# Design review: a minibinder for a bacterial periplasmic heavy metal sensor

A lone tryptophan stands out among the lysines and arginines of this helical site. The target is a bacterial periplasmic heavy metal sensor, and the binder is an 80-residue, three-helix minibinder. Nothing here is measured in a lab: structures and outcomes alike are computed predictions.

Target sequence: MKNLLLVMLLFTALFAQDRDKRAEMSKKEWQQNKDRKEVMLVAKQTQDLDLKPQQAEKFFPLQNEFHEKAEEAKEAHNKRLRELRSAAKDDRSKFDVDAAIDSKIRMQGTIVRLESKFLKDTKGILSEEQRMKLLFFEERMRNNLSKKIEDRRDKSPNNRREKRNFDSRRNK

Starting binder: SLIEAAAEELRKHDGEFFDRALELVAEYEDDEDFADIDEEEFIMSILFGPLFEMLKEASKAGFSREELNELFNEFFDLVF

A model of the two together, with the target as the first chain:
Amino acid sequence: MKNLLLVMLLFTALFAQDRDKRAEMSKKEWQQNKDRKEVMLVAKQTQDLDLKPQQAEKFFPLQNEFHEKAEEAKEAHNKRLRELRSAAKDDRSKFDVDAAIDSKIRMQGTIVRLESKFLKDTKGILSEEQRMKLLFFEERMRNNLSKKIEDRRDKSPNNRREKRNFDSRRNK
Amino acid sequence: SLIEAAAEELRKHDGEFFDRALELVAEYEDDEDFADIDEEEFIMSILFGPLFEMLKEASKAGFSREELNELFNEFFDLVF
Repeated sequence: MKNLLLVMLLFTALFAQDRDKRAEMSKKEWQQNKDRKEVMLVAKQTQDLDLKPQQAEKFFPLQNEFHEKAEEAKEAHNKRLRELRSAAKDDRSKFDVDAAIDSKIRMQGTIVRLESKFLKDTKGILSEEQRMKLLFFEERMRNNLSKKIEDRRDKSPNNRREKRNFDSRRNK
Repeated sequence: SLIEAAAEELRKHDGEFFDRALELVAEYEDDEDFADIDEEEFIMSILFGPLFEMLKEASKAGFSREELNELFNEFFDLVF
């Protein structure tokens, strides 16, 4: 009974969500999915790091601040790339590659500094064992997600965006 | 076990979750509402949609809270 239901649940979840998103996804609906992600990440980290309530109360606001600022830095970079691409829309040889490189380096430097501050600020909130688990959690999520995205693009040419020369996300 | 069977089934469909996420990235890449969002963040947010729906359906099917948590951890560890 439950094994058959699990197969049906996986199938239903995959295609019910897919059908609704194919019809249309508004900014509001995307924000709801992002909010769900944040709640689920809190649950996962609380379990994996064995956070006590007093620790979680201080830890998650600190992590949220880091994530928000890092997201802002990434969005600013993506906005800059969009502007550079728009300025070269009639002649792609006019794409200012040096400006794009500067923007990427600035984003990466900002994120590294934010991450360093965040990780150091967990001292006094988390135990050293918990801080090690946090490092592995962040590194694992980043590495696994990036690897799976790259692997799926290599295996699914219909979804490839690498053929565009300066922004694979923007150059489908 | 039931959880092991669920994990095995999720592994069979692992690529389908990512293929769908990449289709959505392509569908919305020129949409101004989403244009500046980091691709990995966009994909991560999309992947939690199916996870939420799967847990909701499992709850309706009578899975205990412990079983739901184990399923959540298996999905999370498989995807992320």

The tryptophan is target W30, and binder F34, I37, F42 and S45 start out gathered around it. All mutations are in the binder. Each mutant is built on and compared with the template, meaning the best design so far.

## 1. L2E and E57D

When L2E and E57D are introduced, the predicted complex is much weaker. In the template, binder L2 on helix 1 rests against target N3, while binder E57 on helix 2 has no lasting partner. The mutant cannot be placed reliably, so its contacts offer no explanation. The starting design remains the template.

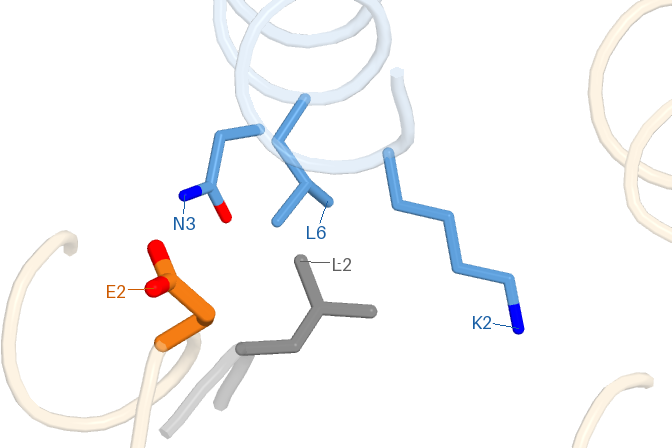
L2E near target K2, N3 and L6, with the mutant laid onto the earlier pose, the old side chain gray, the new one orange and target residues blue. Dashes in these pictures mark polar contacts in a single prediction; a bond that most other predictions lack is treated as absent in the text.

## 2. A5Q, H13N, F52Y and F72R

The mutant with A5Q, H13N, F52Y and F72R is a stronger predicted binder than the template. On helix 2, Y52 keeps the old ring's contacts with target R36 and M40 and adds V39. On helix 3, F72 lies against target M40 and K44, whereas R72 meets target M40 and A43 and hydrogen-bonds to Q47. Binder positions 5 and 13 make no steady contact before or after.

Tyrosine and arginine both pair a packing surface with a polar tip, which may suit this partly nonpolar patch, though neither is tested alone. All four mutations carry forward.

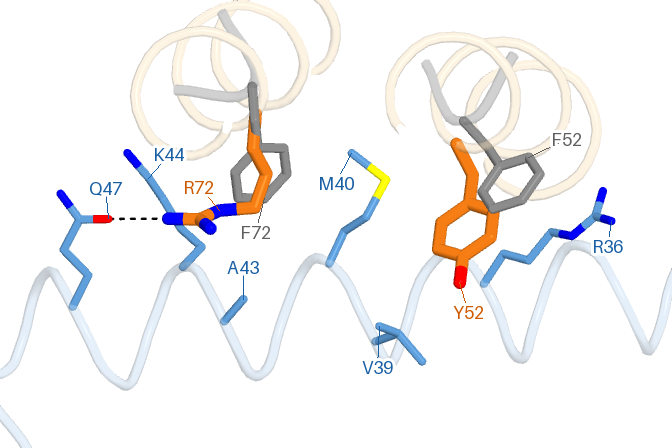
F72R and F52Y with target R36, V39, M40, A43, K44 and Q47.

## 3. R20N, L22M, A26L and Y52S

Modelling suggests that R20N, L22M, A26L and Y52S together severely hinder recognition of the target. On the template's helix 1, R20 touches target R19, L22 lies along target R152 and R153, and A26 has no regular partner. No dependable pose emerges for the mutant. Removing the Y52 ring from target R36, V39 and M40 is one plausible cost. The template stays.

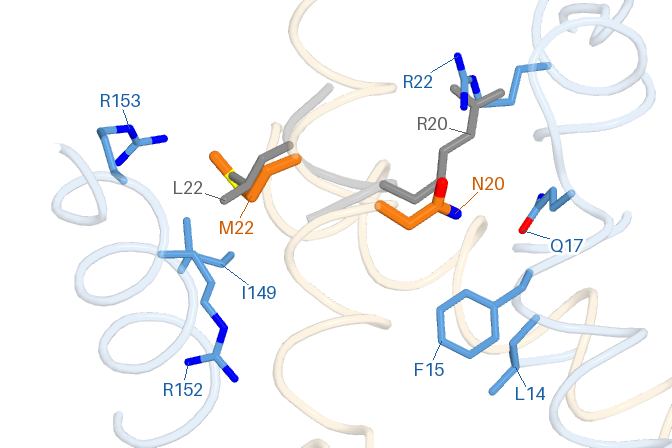
L22M and R20N with target residues including F15, R22, R152 and R153.

## 4. E9H, F17L, E53P and F76Y

Applied to the template, E9H, F17L, E53P and F76Y strongly disfavor predicted binding. Each replaces an interface residue: E9 meets target M8, F17 meets target F11 and F15, E53 forms a salt bridge with target R36, and F76 sits against target L41, K44 and F137.

The mutant's placement is uncertain. Proline removes a charge and may distort helix 2, while a hydroxyl at position 76 may fit poorly among nonpolar neighbours. None is kept.

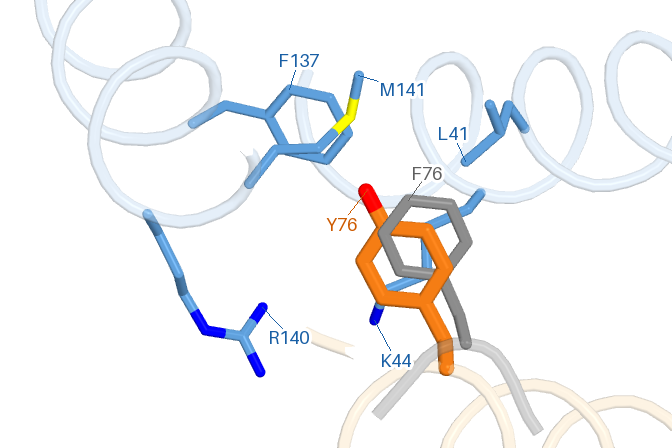
F76Y with target L41, K44, F137, R140 and M141.

## 5. S45T, F48L and M54I

With S45T, F48L and M54I in helix 2, the modelled complex is tighter. Binder S45 touches target W30 and makes backbone-mediated hydrogen bonds with W30 and N33, whereas T45 nestles against target W30, N33 and K34. Binder L48 keeps target K37 but gives up M40, and binder position 54 moves from target F11 to L10.

Threonine's extra methyl may improve the fit beside the tryptophan, although the credit belongs to the set. All three join the template.

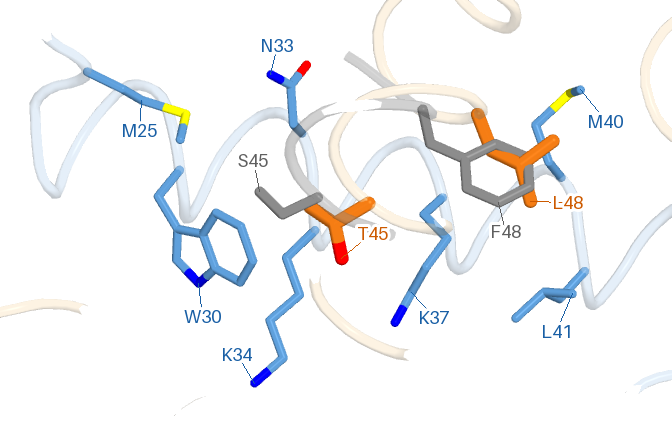
S45T and F48L with target residues including W30, N33, K34, K37 and M40.

## 6. L47F and E53F

Set against the template, the L47F and E53F mutant is a far weaker predicted binder. On helix 2, F47 gains a contact with target F15. Binder F53 still lies against target R36 but cannot form the glutamate's salt bridge, and binder F34 and F42 both lose target M25. The added aromatic surface apparently fails to repay these losses, and both mutations are dropped.

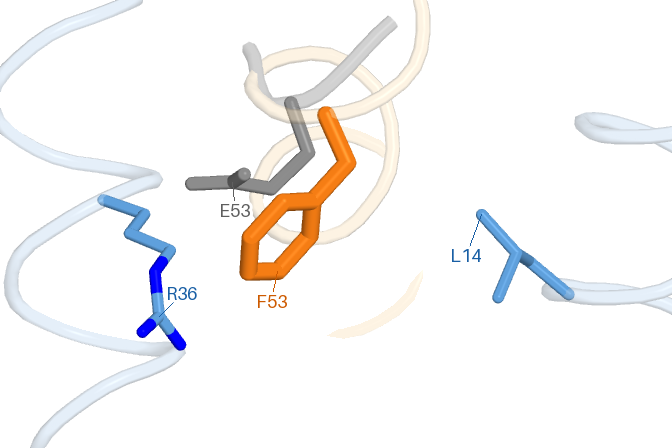
E53F with target L14 and R36.

## 7. F18Y, R20K, T45F and I54M

The prediction is that F18Y, R20K, T45F and I54M greatly hinder recognition. In the template, helix 1 residue F18 sits among target L145, K148, I149 and R152. Binder R20 only grazes the target, and binder I54 touches target L10.

With no trustworthy mutant pose, the causes are conjecture: a ring at position 45 may crowd target W30, or the Y18 hydroxyl may be awkward to bury. The template is unchanged.

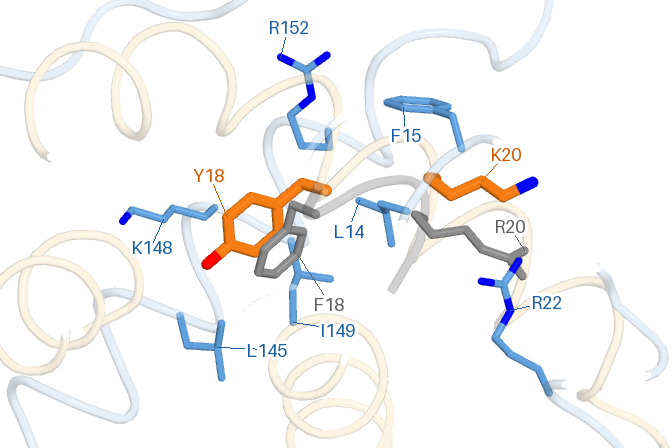
F18Y and R20K with target residues including F15, L145, K148, I149 and R152.

## 8. L2D, I3V, Y28N and G49S

On the template, L2D, I3V, Y28N and G49S are computed to disfavor binding heavily. Binder Y28, on helix 1, leans on target M25 and hydrogen-bonds to the backbone of A23 and M25. The shorter N28 only brushes that methionine, so lost reach probably contributes.

Binder position 2 trades target N3 for a faint contact with K2, position 3 stays unengaged, and S49 gains a hydrogen bond to target R36. The overall pose shifts, and nothing carries forward.

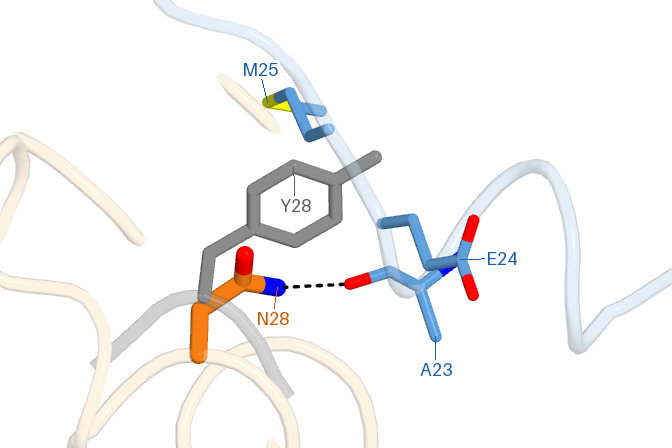
Y28N with target A23, E24 and M25.

## 9. D19E, L55F and N73Q

When D19E, L55F and N73Q are introduced, the complex is expected to be weaker. Binder D19, on helix 1, forms a salt bridge with target R152 that E19 does not keep, suggesting that length matters as well as charge. On helix 3, Q73 retains the hydrogen bond to target K44 but loses the one to Q47. Binder position 55 touches target M40 either way. The template stands.

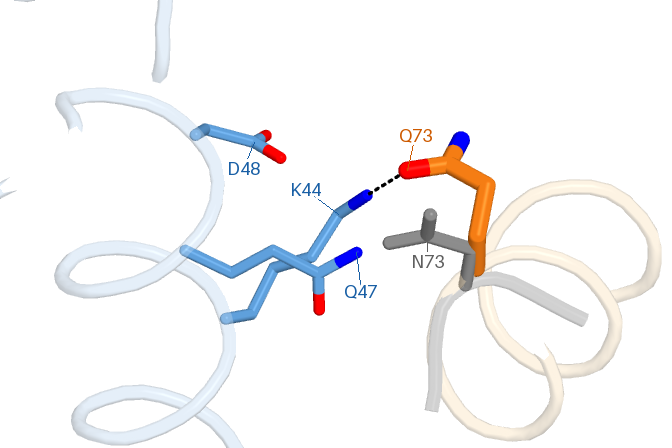
N73Q with target K44, Q47 and D48.

## 10. D19S, D30G, N69G and F80Y

The mutant carrying D19S, D30G, N69G and F80Y is predicted to bind much more weakly than the template. Binder S19 loses the salt bridge to target R152. At the binder's tail, Y80 preserves the contacts with target M141, N144 and L145. Binder loop position 30 stays clear of the target, and position 69 still skims target Q47.

The lost charge pair is a likely cost, and glycine may also loosen helix 3. The set is discarded.

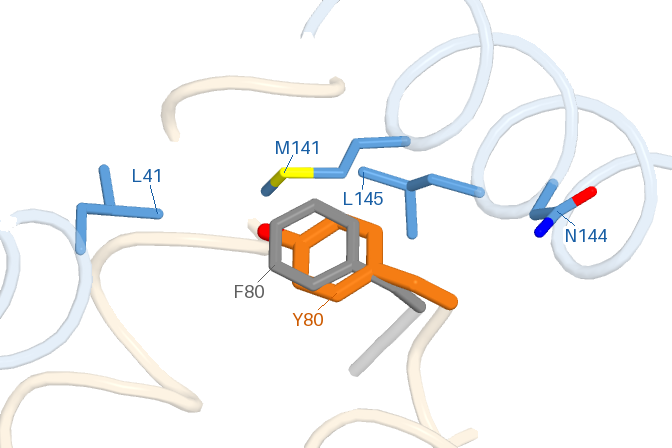
F80Y with target L41, M141, N144 and L145.

## 11. D19Y, Y28Q and L78D

Modelling indicates that D19Y, Y28Q and L78D sharply hinder recognition. In a shifted pose, binder Y19 lies against target R160, and the bridge to target R152 is gone. Binder Q28 loses the tyrosine's hold on target A23 and M25. Binder D78 keeps its backbone hydrogen bond to target K148, so positions 19 and 28 seem the likelier causes. The template is retained.

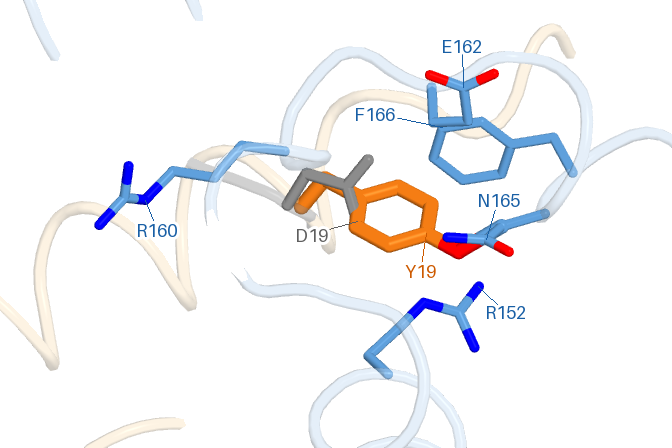
D19Y with target R152, R160, E162, N165 and F166, the old binder laid onto the new pose.

## 12. F18D, D19F and E27H

Applied to the template, F18D, D19F and E27H strongly disfavor modelled binding. All lie on helix 1, where E27 touches target R22, and the mutant has no credible pose. Swapping ring and acid plausibly mismatches both positions, putting a charge beside target L145 and I149 while taking a salt-bridge partner from target R152. None is adopted.

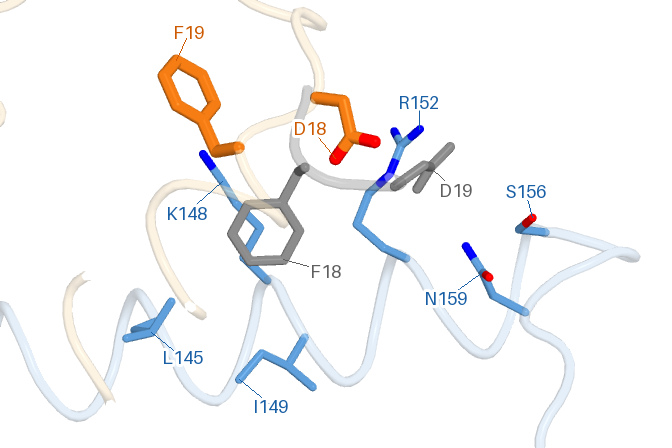
F18D and D19F with target residues including L145, I149 and R152, the mutant laid onto the earlier pose.

## 13. G49S and V79F

With G49S and V79F introduced, the predicted complex is about as tight as before. On helix 2, S49 firms up glycine's glancing contacts with target N33 and R36. On helix 3, F79 remains at the fringe of target L145 and K148 despite its size.

Binder F18 loses target I149, as in mutants 9 and 10, so that loss alone probably does not explain their decline. The template does not change.

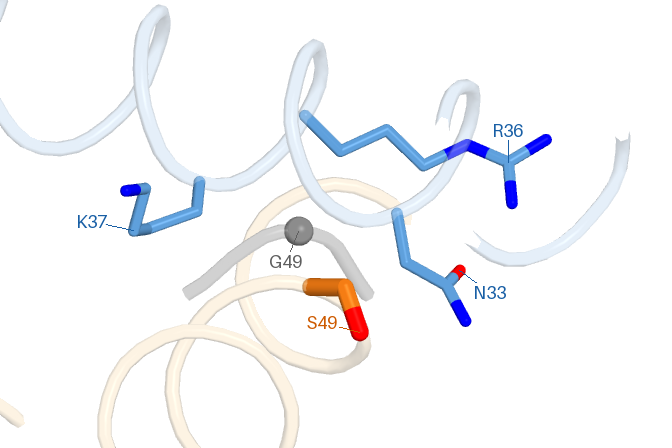
G49S with target N33, R36 and K37.

## 14. D31N and R65Q

The D31N and R65Q mutant, set against the template, is a stronger predicted binder. Neither loop position 31 nor helix 3 position 65 steadily touches the target before or after, so direct contacts do not explain the gain.

Elsewhere, binder L2, D36 and D38 pick up contacts with target M1, K79 and K74, respectively. Removing the charges may let the binder settle differently. Both mutations enter the template.

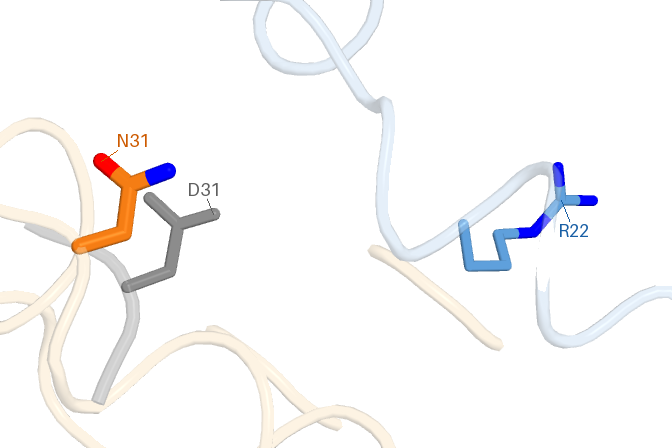
D31N with target R22.

## 15. L22I, G49S and E57A

The computation suggests that L22I, G49S and E57A hinder recognition. On helix 1, I22 keeps target R152 and R153 but loses N159. Binder S49 again meets target N33 and R36, and position 57 remains without a partner.

Since G49S is tolerated in mutant 13, isoleucine's different branching is a reasonable suspect, though E57A cannot be excluded. The mutations are left out.

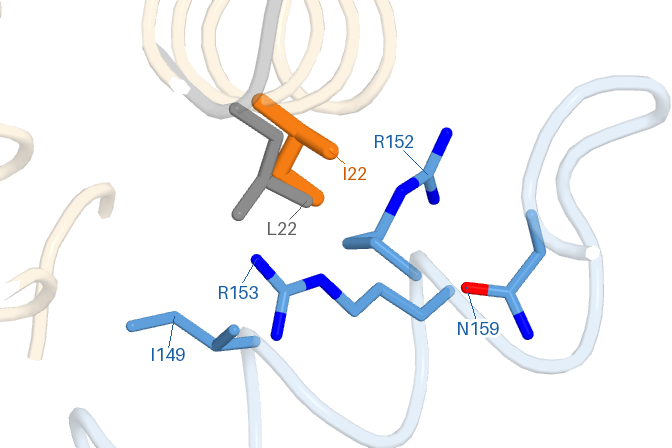
L22I with target I149, R152, R153 and N159.

## The resulting design

Mutant 14 is the best overall and is predicted to bind far better than the start. It carries A5Q, H13N, D31N, S45T, F48L, F52Y, M54I, R65Q and F72R.

Final binder: SLIEQAAEELRKNDGEFFDRALELVAEYEDNEDFADIDEEEFIMTILLGPLYEILKEASKAGFSQEELNELRNEFFDLVF

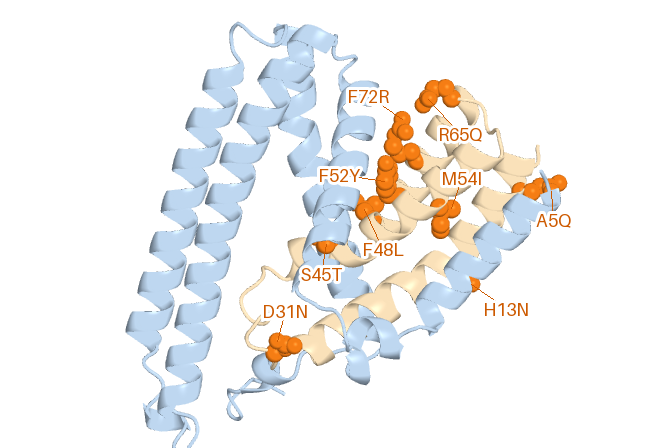
The whole final complex, with the target pale blue, the binder pale orange and side chains that differ from the start as orange spheres.

## What this target wants

The predictions favor nonpolar packing along the target's helices, with acids placed to meet its arginines. Because every mutant combines mutations, each positional preference is an inference.

On binder helix 1, they favor phenylalanine at 18 against target L145 and I149, aspartate at 19 for target R152, leucine at 22 along target R152 and R153, and tyrosine at 28 to reach the backbone of target A23 and M25. Around target W30, they favor a compact threonine at binder 45, beside the untested F34, I37 and F42. Further along, they favor binder L48 against target K37, E53 paired with target R36, and the polar-tipped Y52 and R72 around target M40, with binder F76 alongside.

The predictions argue against replacing binder D19, even with glutamate, shortening Y28 or Y52, removing the acid at 53, adding polarity at 18, or putting a bulky ring at 45.